Mutating a nanobody against the acyl carrier protein AcpXL

The target is the acyl carrier protein AcpXL from Gammaproteobacteria: MTTLERLQALLVKHNQVTHGDLVPAASLEALGLDSMDTIDLLFNIEDEFNITVPRDQAPLKTLQDVVDYIDRLVSEQHVQPAIEERGP

The starting nanobody, numbered sequentially along its chain, is: QVQLQESGGGLVQAGGSLRLSCAASGTISNANIMGWYRQAPGKEREFVATINRRGGTKYADSVKGRFTISRDNAKNTVYLQMNSLKPEDTAVYYCAVEDLLPGTFFDFDTYWGQGTQVTVSS

This is the structural model for those sequences.
């Protein structure tokens, strides 16, 4: 599954949003998450993707911004195991 | 403005236990993360454990199975139970409160305690 699909699944499961509203350009502000839901989502993202999200990050505006940020953190923090399988 | 008061540090023999406490006072929203960090001499401050208001926890690999974080939401107090202590756990332990800035998605104001010394002798 793509990062977007995994993020959508987390949001639908934990935050009572409709999957159809979760398009890449969707405004995070318009999704209506309260601050406690946002912290829960943070922990859920960290668990799902096995990453640590810095607490002082620049503002994220859209769902795609979150996807891109997750992909970057995964790339930065999941050093290594794939290099052994980089054969032909 | 948030003020953090840590307690419970001290000198203990290897294999022993300590329990740290940190009470937060001042204006804190309901949307916060409380945690413990530590810094040994000459090293960077490192993550130990965090807990959110709904009881979700995270631990550094080096302390999993030995340390337990908990919180009392009514008292805005976080605890760290440290068992099976090793000399490498020797550090100043800092309490932190990460208060989510309203209307942001992962932008926090972070408040730090003054630190409490934990020394584990062999």
């Amino acid at each position: 599954m793509t990062t977007l699909e995994r993020l959508q699944a987390l949001l639908v499961k934990h935050n009572q949003v409709t999957h159809g509203d979760l398009v890449p350009a969707a405004s995070l502000e318009a999704l209506g998450l309260d601050s406690m839901d946002t912290i829960d989502l943070l922990f859920n993202i960290e668990d799902e993707f096995n990453i640590t999200v810095p607490r002082d990050q620049a503002p994220l505006k859209t769902l795609q911004d979150v996807v891109d940020y997750i992909d970057r953190l995964v790339s930065e923090q999941h050093v290594q195991p794939a290099i052994e399988e980089r054969g032909p | 403005q948030v003020q953090l008061q840590e307690s419970g540090g001290g000198l203990v023999q290897a294999g022993g236990s300590l329990r740290l406490s940190c009470a937060a006072s001042g204006t804190i929203s309901n949307a916060n993360i409380m945690g413990w960090y530590r810094q040994a001499p000459g090293k960077e401050r490192e993550f130990v454990a965090t807990i959110n208001r709904r009881g979700g926890t995270k631990y550094a690999d080096s302390v999993k199975g030995r340390f337990t974080i908990s919180r009392d939401n009514a008292k805005n107090t976080v605890y760290l139970q440290m068992n099976s202590l090793k000399p490498e756990d020797t550090a100043v332990y800092y309490c932190a409160v990460e208060d989510l800035l309203p209307g942001t998605f992962f932008d926090f104001d972070t408040y730090w305690g003054q630190g409490t010394q934990v020394t584990v002798s062999s």

Every structure and outcome here comes from a computed prediction, and none has been measured at the bench.

The binder is first changed by N32M and I33V, both in CDR1, and what follows is a large drop in predicted binding. In the starting design, which is our template, Asn32 only grazes the target's Ile39, while Ile33 rests against the target's Ile39 and Phe43. The mutant cannot be placed with confidence. Valine may cover that hydrophobic pair less well, or methionine may disturb the loop, but we cannot separate the two effects.

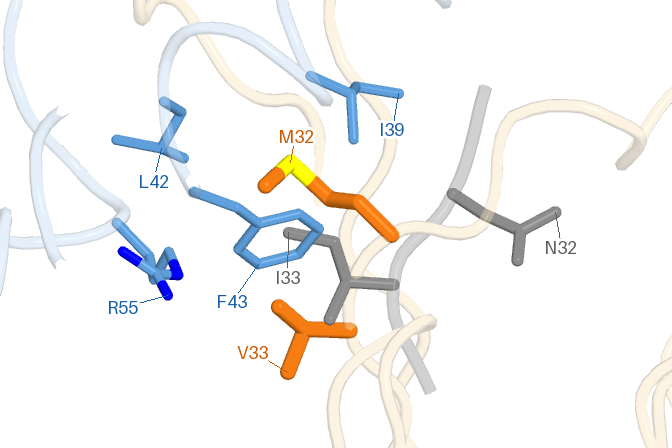
I33V and N32M beside target Ile39 and Phe43, with old side chains in gray, new ones in orange and target residues in blue. Dashes in these pictures mark polar contacts in a single prediction; the discussion ignores those that don't recur across predictions.

With A31P and R54Y on the binder, predicted binding is far down against the template. Ala31 in CDR1 touches the target's Ser35, and Arg54 in CDR2 lies along the target's Met36 while forming salt bridges to its Asp37 and Asp40. No reliable pose emerges for the mutant. Tyrosine has no positive charge to offer the aspartates, which is a plausible cause, although proline could also strain CDR1.

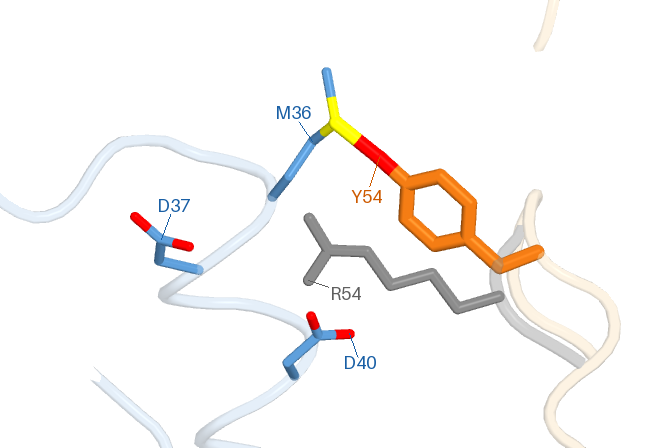
R54Y with target Met36, Asp37 and Asp40.

The N30S mutant should bind the target about as well as the template does. Asparagine and serine alike only brush the target's Met36, so this CDR1 position seems indifferent to an exchange of small polar groups. The binder's Arg53 picks up a contact with the same methionine, to no evident benefit, and the mutation is not kept.

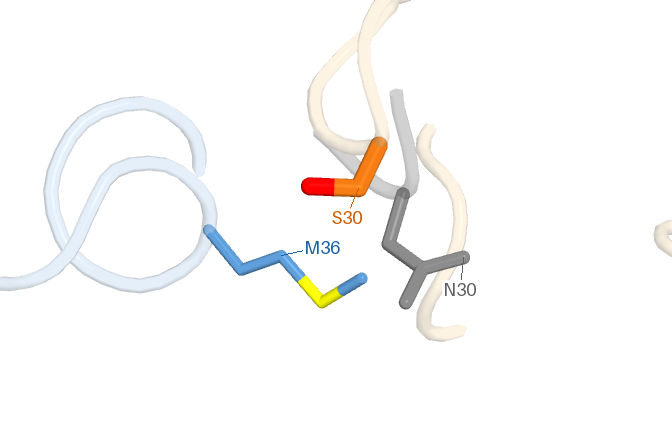
N30S next to target Met36.

Relative to the template, F106H and F108R make the predicted interaction much weaker. Both CDR3 phenylalanines sit on a largely nonpolar stretch of target helix. Phe106 meets the target's Thr38, Leu42 and Ile45, while Phe108 meets its Ile39, Leu42 and Arg55 and shares a backbone hydrogen bond with that arginine. The mutant has no dependable pose. Polar replacements probably suit this surface poorly, and Arg108 would bring a like charge close to the target's Arg55.

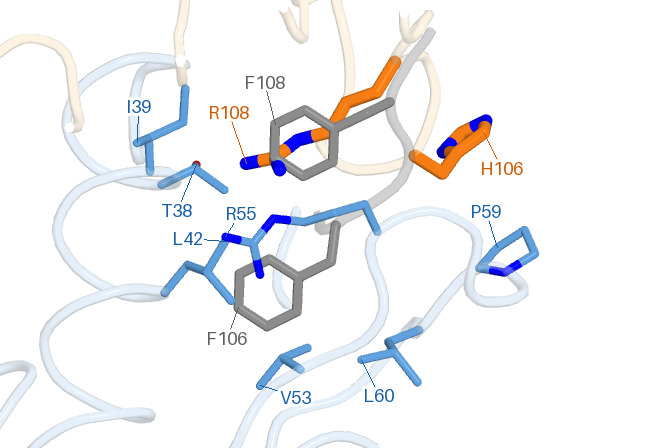
F106H and F108R laid onto the template's pose, near target Thr38, Ile39, Leu42 and Arg55.

For the mutant carrying I33L and G56Q, we'd expect binding on par with the template's. Leu33 covers the target's Ile39 and Phe43 as isoleucine does, suggesting that an aliphatic side chain of equal size can stand in. In CDR2, Gln56 reaches the same phenylalanine, which glycine hardly touches, and the binder's Asp107 gains a contact with the target's Gln57. These additions bring no net advantage, so the template stays.

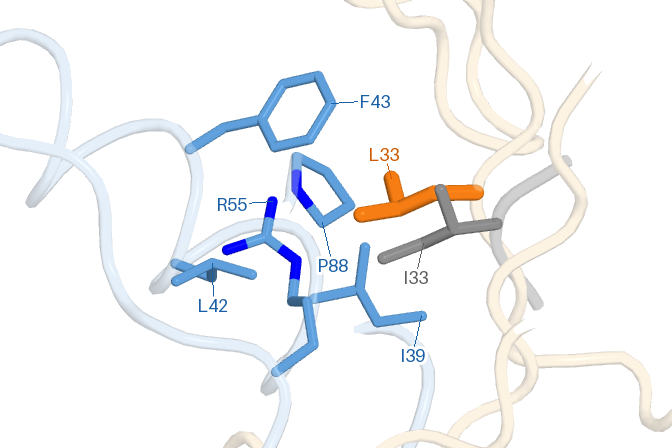
I33L among target Ile39, Leu42 and Phe43.

The binder is changed by K58H, and the result is enhanced predicted binding. Lys58 in CDR2 lies against the target's Glu46 and pairs with its Asp47. Histidine gives up that salt bridge but settles against the target's Phe43, Glu46 and Thr52, hydrogen bonding to that threonine and to the backbone of the target's Ile51. The compact ring seems well suited to a place where helix and loop offer both packing and polar partners. The binder's Phe47, Thr50 and Arg53 also gain contacts with the target's Thr52, Phe43 and Met36, respectively, although its Phe108 loses the backbone hydrogen bond. This mutant becomes the template.

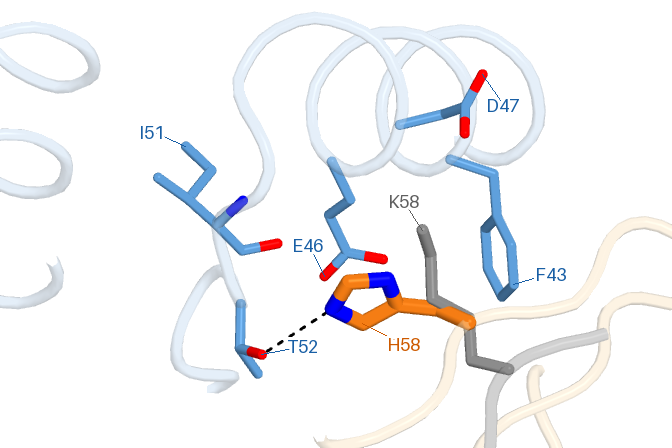
K58H with target Phe43, Glu46, Asp47, Ile51 and Thr52.

With E98D and L100K in CDR3, computed binding is up against the template. The shorter Asp98 still touches the target's Arg55 but lacks the salt bridge in this model. Lys100 keeps leucine's contacts with the target's Ser35, Thr38 and Ile39, presumably through its aliphatic stem, and its charge may suit an acidic target. Elsewhere, the binder's Ala31 reaches the target's Met36, and its Phe105 trades the target's Leu33 for Ser27 and gains a backbone hydrogen bond to the target's Leu60. Neither mutation can be credited alone, and both are carried forward.

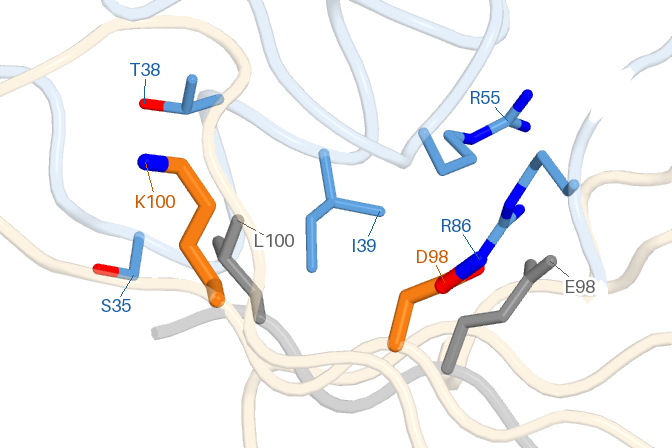
L100K and E98D near target Ser35, Thr38, Ile39 and Arg55.

The mutant with R54K and F108Y is predicted to bind far less avidly than the template. Both changes look conservative, yet no convincing complex results. Lysine keeps the charge of Arg54 but may not span the target's Asp37 and Asp40 as a guanidinium group can. Tyrosine adds a hydroxyl where Phe108 fits against the target's Ile39, Leu42 and Arg55, and burying it could be costly. Either or both could be responsible.

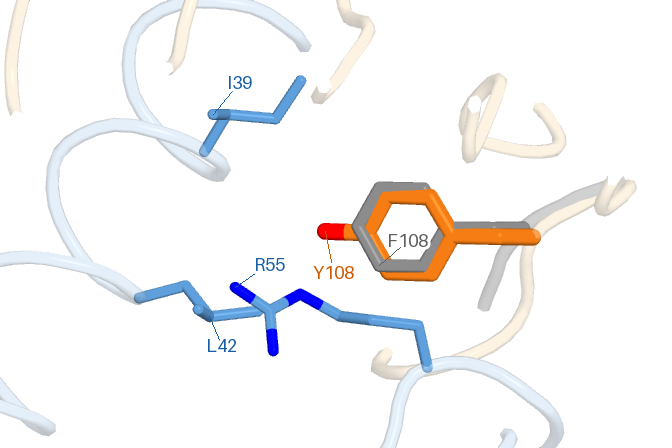
F108Y superposed on the template's pose, with target Ile39, Leu42 and Arg55.

Relative to the template, N52L, D98Y and K100N make the modelled interaction much weaker. In the template, Asn52 in CDR2 contacts the target's Ile39 and Phe43 and hydrogen bonds to its Asp40, which a leucine side chain cannot do. Tyr98 removes the negative charge beside the target's Arg55, and Asn100 offers less reach toward its Ser35, Thr38 and Ile39. With the mutant's placement uncertain, these remain candidate explanations.

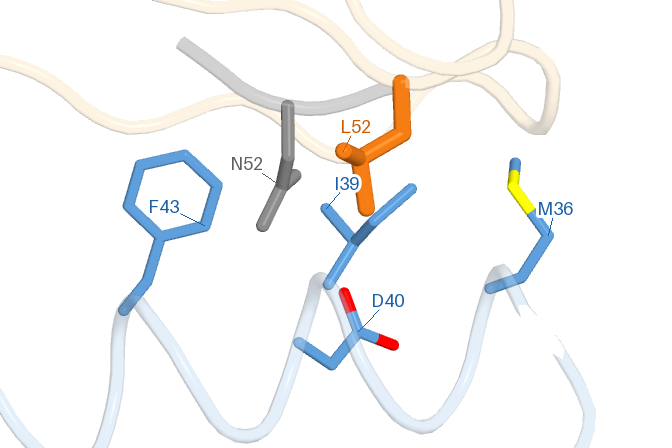
N52L with target Met36, Ile39, Asp40 and Phe43.

For the combination of I51T, N52M and R54K, all in CDR2, we'd expect binding far weaker than the template's. The binder's Ile51 only skims the target's Phe43, whereas Asn52 and Arg54 both engage the target's Asp40. The mutant gives no trustworthy pose. R54K has now appeared in two heavy losses, which casts suspicion on lysine here, but each time other mutations accompany it.

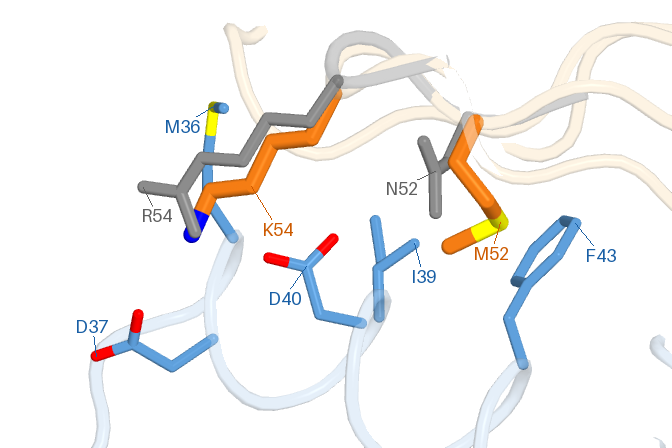
N52M and R54K laid onto the template's pose, near target Met36, Asp37, Asp40 and Phe43.

If F108I is tested, it should come out far behind the template. This single mutation is enough to leave the binder without a well-defined position on the target. Isoleucine is hydrophobic too, so greasiness alone appears insufficient. The flat ring of Phe108 probably fits among the target's Ile39, Leu42 and Arg55 in a way that a shorter, branched side chain cannot. That reading also fits the losses in the mutants containing arginine or tyrosine here, if the site needs a ring without a polar tip.

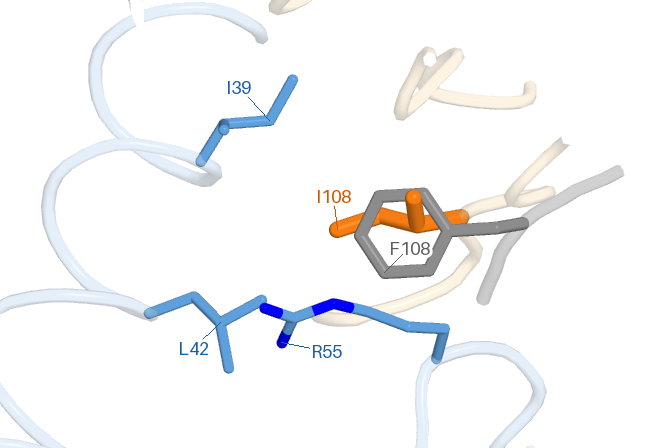
F108I against target Ile39, Leu42 and Arg55.

The binder is changed by N52S, R53Y and D107E, and predicted binding improves. Ser52 keeps the contact with the target's Phe43 but lets go of its Ile39 and the hydrogen bond to its Asp40, so that bond appears dispensable. Tyr53 lies on the target's Met36, which Arg53 scarcely reaches in the current template, and aromatic rings generally pair well with methionine. Glu107 remains peripheral, skirting the target loop from Gln57 to Leu60. Meanwhile, the binder's Lys100 loses the target's Thr38, and its Phe105 loses the target's Ser27 and Leu41. Tyrosine is an appealing explanation, but its effect is not isolated. All three mutations enter the template.

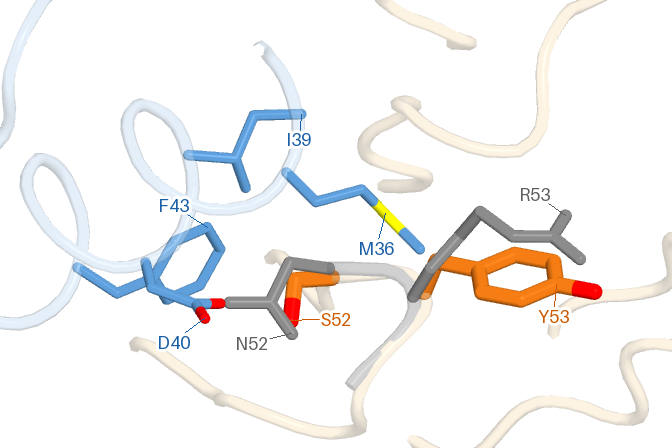
N52S and R53Y with target Met36, Ile39, Asp40 and Phe43.

With I33S and D98E on the binder, computed binding is sharply down against the template. Asp98 forms a salt bridge to the target's Arg55 in this template, and glutamate preserves it. Ser33, however, makes only glancing contact with the target's Ile39 and Phe43. The binder shifts, and its His58 comes away from the target's Phe43 and Thr52, losing the hydrogen bond to the threonine. The missing hydrophobic bulk at position 33 looks the likelier cause.

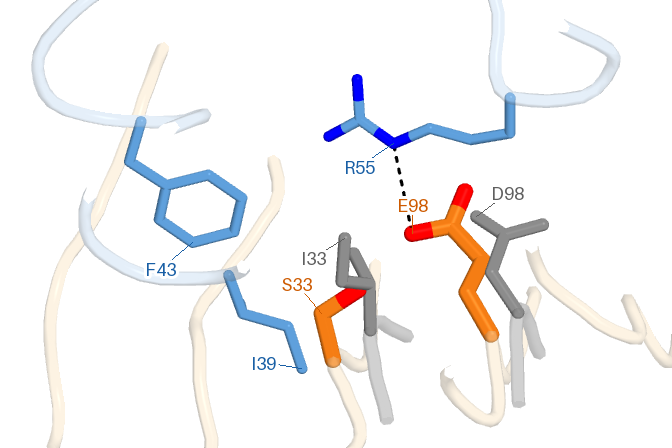
I33S and D98E near target Ile39, Phe43 and Arg55.

The mutant with I33V, G56Y and F105L is expected to bind less avidly than the template. Val33 retains the target's Ile39 and Phe43, and Tyr56 adds packing against its Asp40 and Phe43. In CDR3, Phe105 spreads across the target's Leu28, Leu31, Leu60, Thr62 and Val66, but leucine meets only Leu28 and Thr38. The binder's Ala31 and Phe106 also lose the target's Met36 and Leu41, respectively. Poorer filling of the hydrophobic patch around position 105 may explain the decline, though the other mutations could contribute.

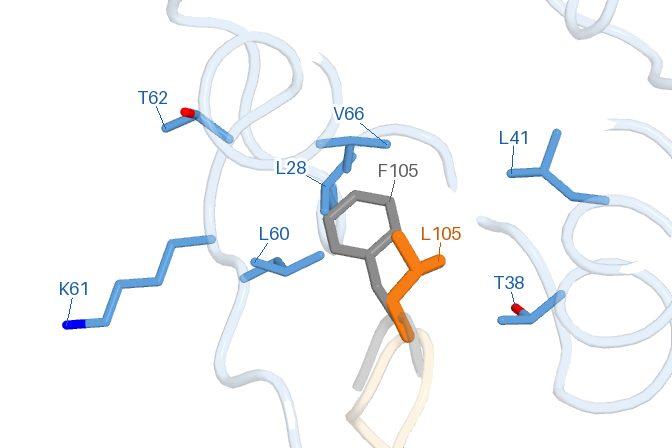
F105L among target Leu28, Thr38, Leu60, Thr62 and Val66.

Relative to the template, N30R, G56S and D98P make the predicted interaction far weaker. Asn30 and Gly56 lie at the fringe, just within reach of the target's Met36 and Phe43, respectively, while Asp98 pairs with its Arg55. There is no reliable mutant complex to inspect. Proline would remove that charge pair and constrain the backbone near the base of CDR3, making it a reasonable but unproven suspect.

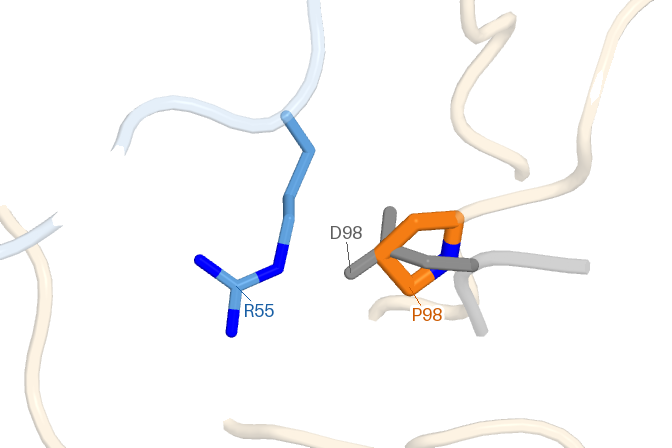
D98P superposed on the template's pose, beside target Arg55.

For the mutant carrying N30Y and F105R, we'd expect binding much weaker than the template's. Asn30 has little contact to lose, whereas Phe105 occupies the patch lined by the target's Leu28, Leu31, Leu60 and Val66. The prediction does not settle on a credible pose. Placing a charged arginine among those aliphatic side chains is probably unfavorable, although an effect of Tyr30 cannot be excluded.

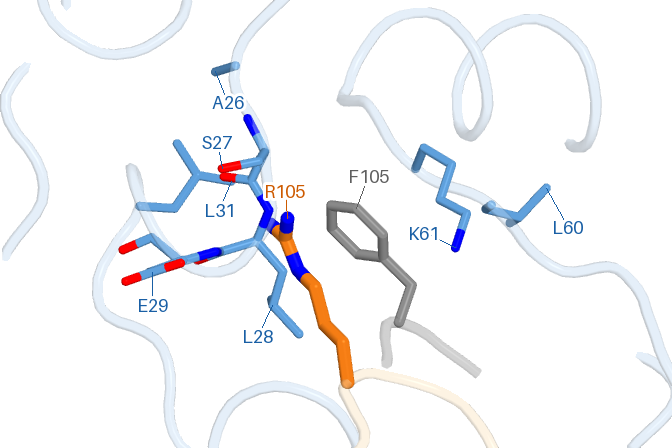
F105R laid onto the template's pose, near target Leu28, Leu31 and Leu60.

If I33P is tested, it should finish far behind the template. The contacts do not explain this well, since Pro33 still rests on the target's Ile39 and Phe43. The binder's Arg54 and Lys100 even gain packing on the target's Asp40 and Thr38, respectively, while its Phe106 exchanges the target's Leu60 for Val66. Proline lacks an amide hydrogen and restricts the backbone, so the cost may lie in the conformation of CDR1.

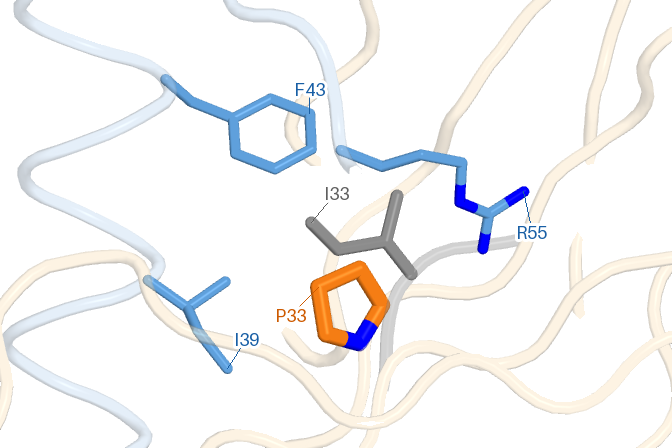
I33P with target Ile39, Phe43 and Arg55.

The best design overall carries N52S, R53Y, K58H, E98D, L100K and D107E. It has a confidently modelled interface and is predicted to bind far better than the starting nanobody.

Its sequence is: QVQLQESGGGLVQAGGSLRLSCAASGTISNANIMGWYRQAPGKEREFVATISYRGGTHYADSVKGRFTISRDNAKNTVYLQMNSLKPEDTAVYYCAVDDKLPGTFFEFDTYWGQGTQVTVSS

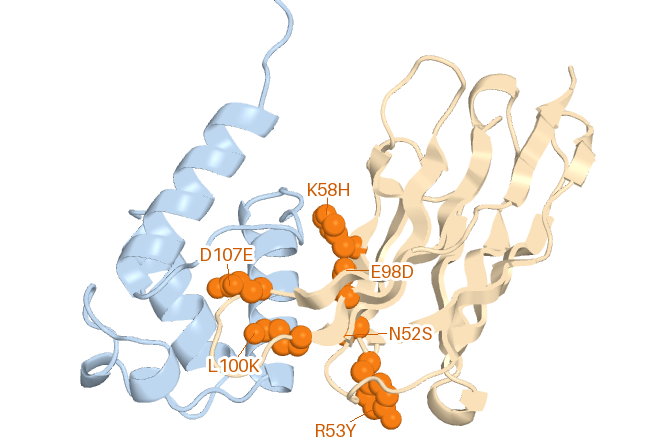
The whole final complex, with the target in pale blue, the binder in pale orange and side chains that differ from the start as orange spheres.

The predictions favor a binder that covers the hydrophobic face of AcpXL with the phenylalanines of CDR3. Phe105 sits among the target's Leu28, Leu31, Leu60 and Val66, Phe106 against its Leu41, Leu42, Ile45 and Leu60, and Phe108 between its Ile39, Leu42 and Arg55. The case is most direct for Phe108, the only one of them mutated alone. In CDR1, position 33 does best with isoleucine or leucine over the target's Ile39 and Phe43.

Around that core, the predictions favor histidine at binder position 58, where it combines packing with hydrogen bonds to the target's Ile51 backbone and Thr52. With less certainty, because the evidence comes from combined mutations, they favor Arg54 facing the target's Asp37 and Asp40, an acidic residue at 98 facing its Arg55, Tyr53 on its Met36, Lys100 along its Ser35 and Ile39, and a small polar residue at 52. Extra contacts from binder position 56 bring no demonstrated gain. The changes to avoid are polar, charged or smaller replacements for the phenylalanines, serine or proline at 33, and probably any loss of the arginine at 54 or the negative charge at 98.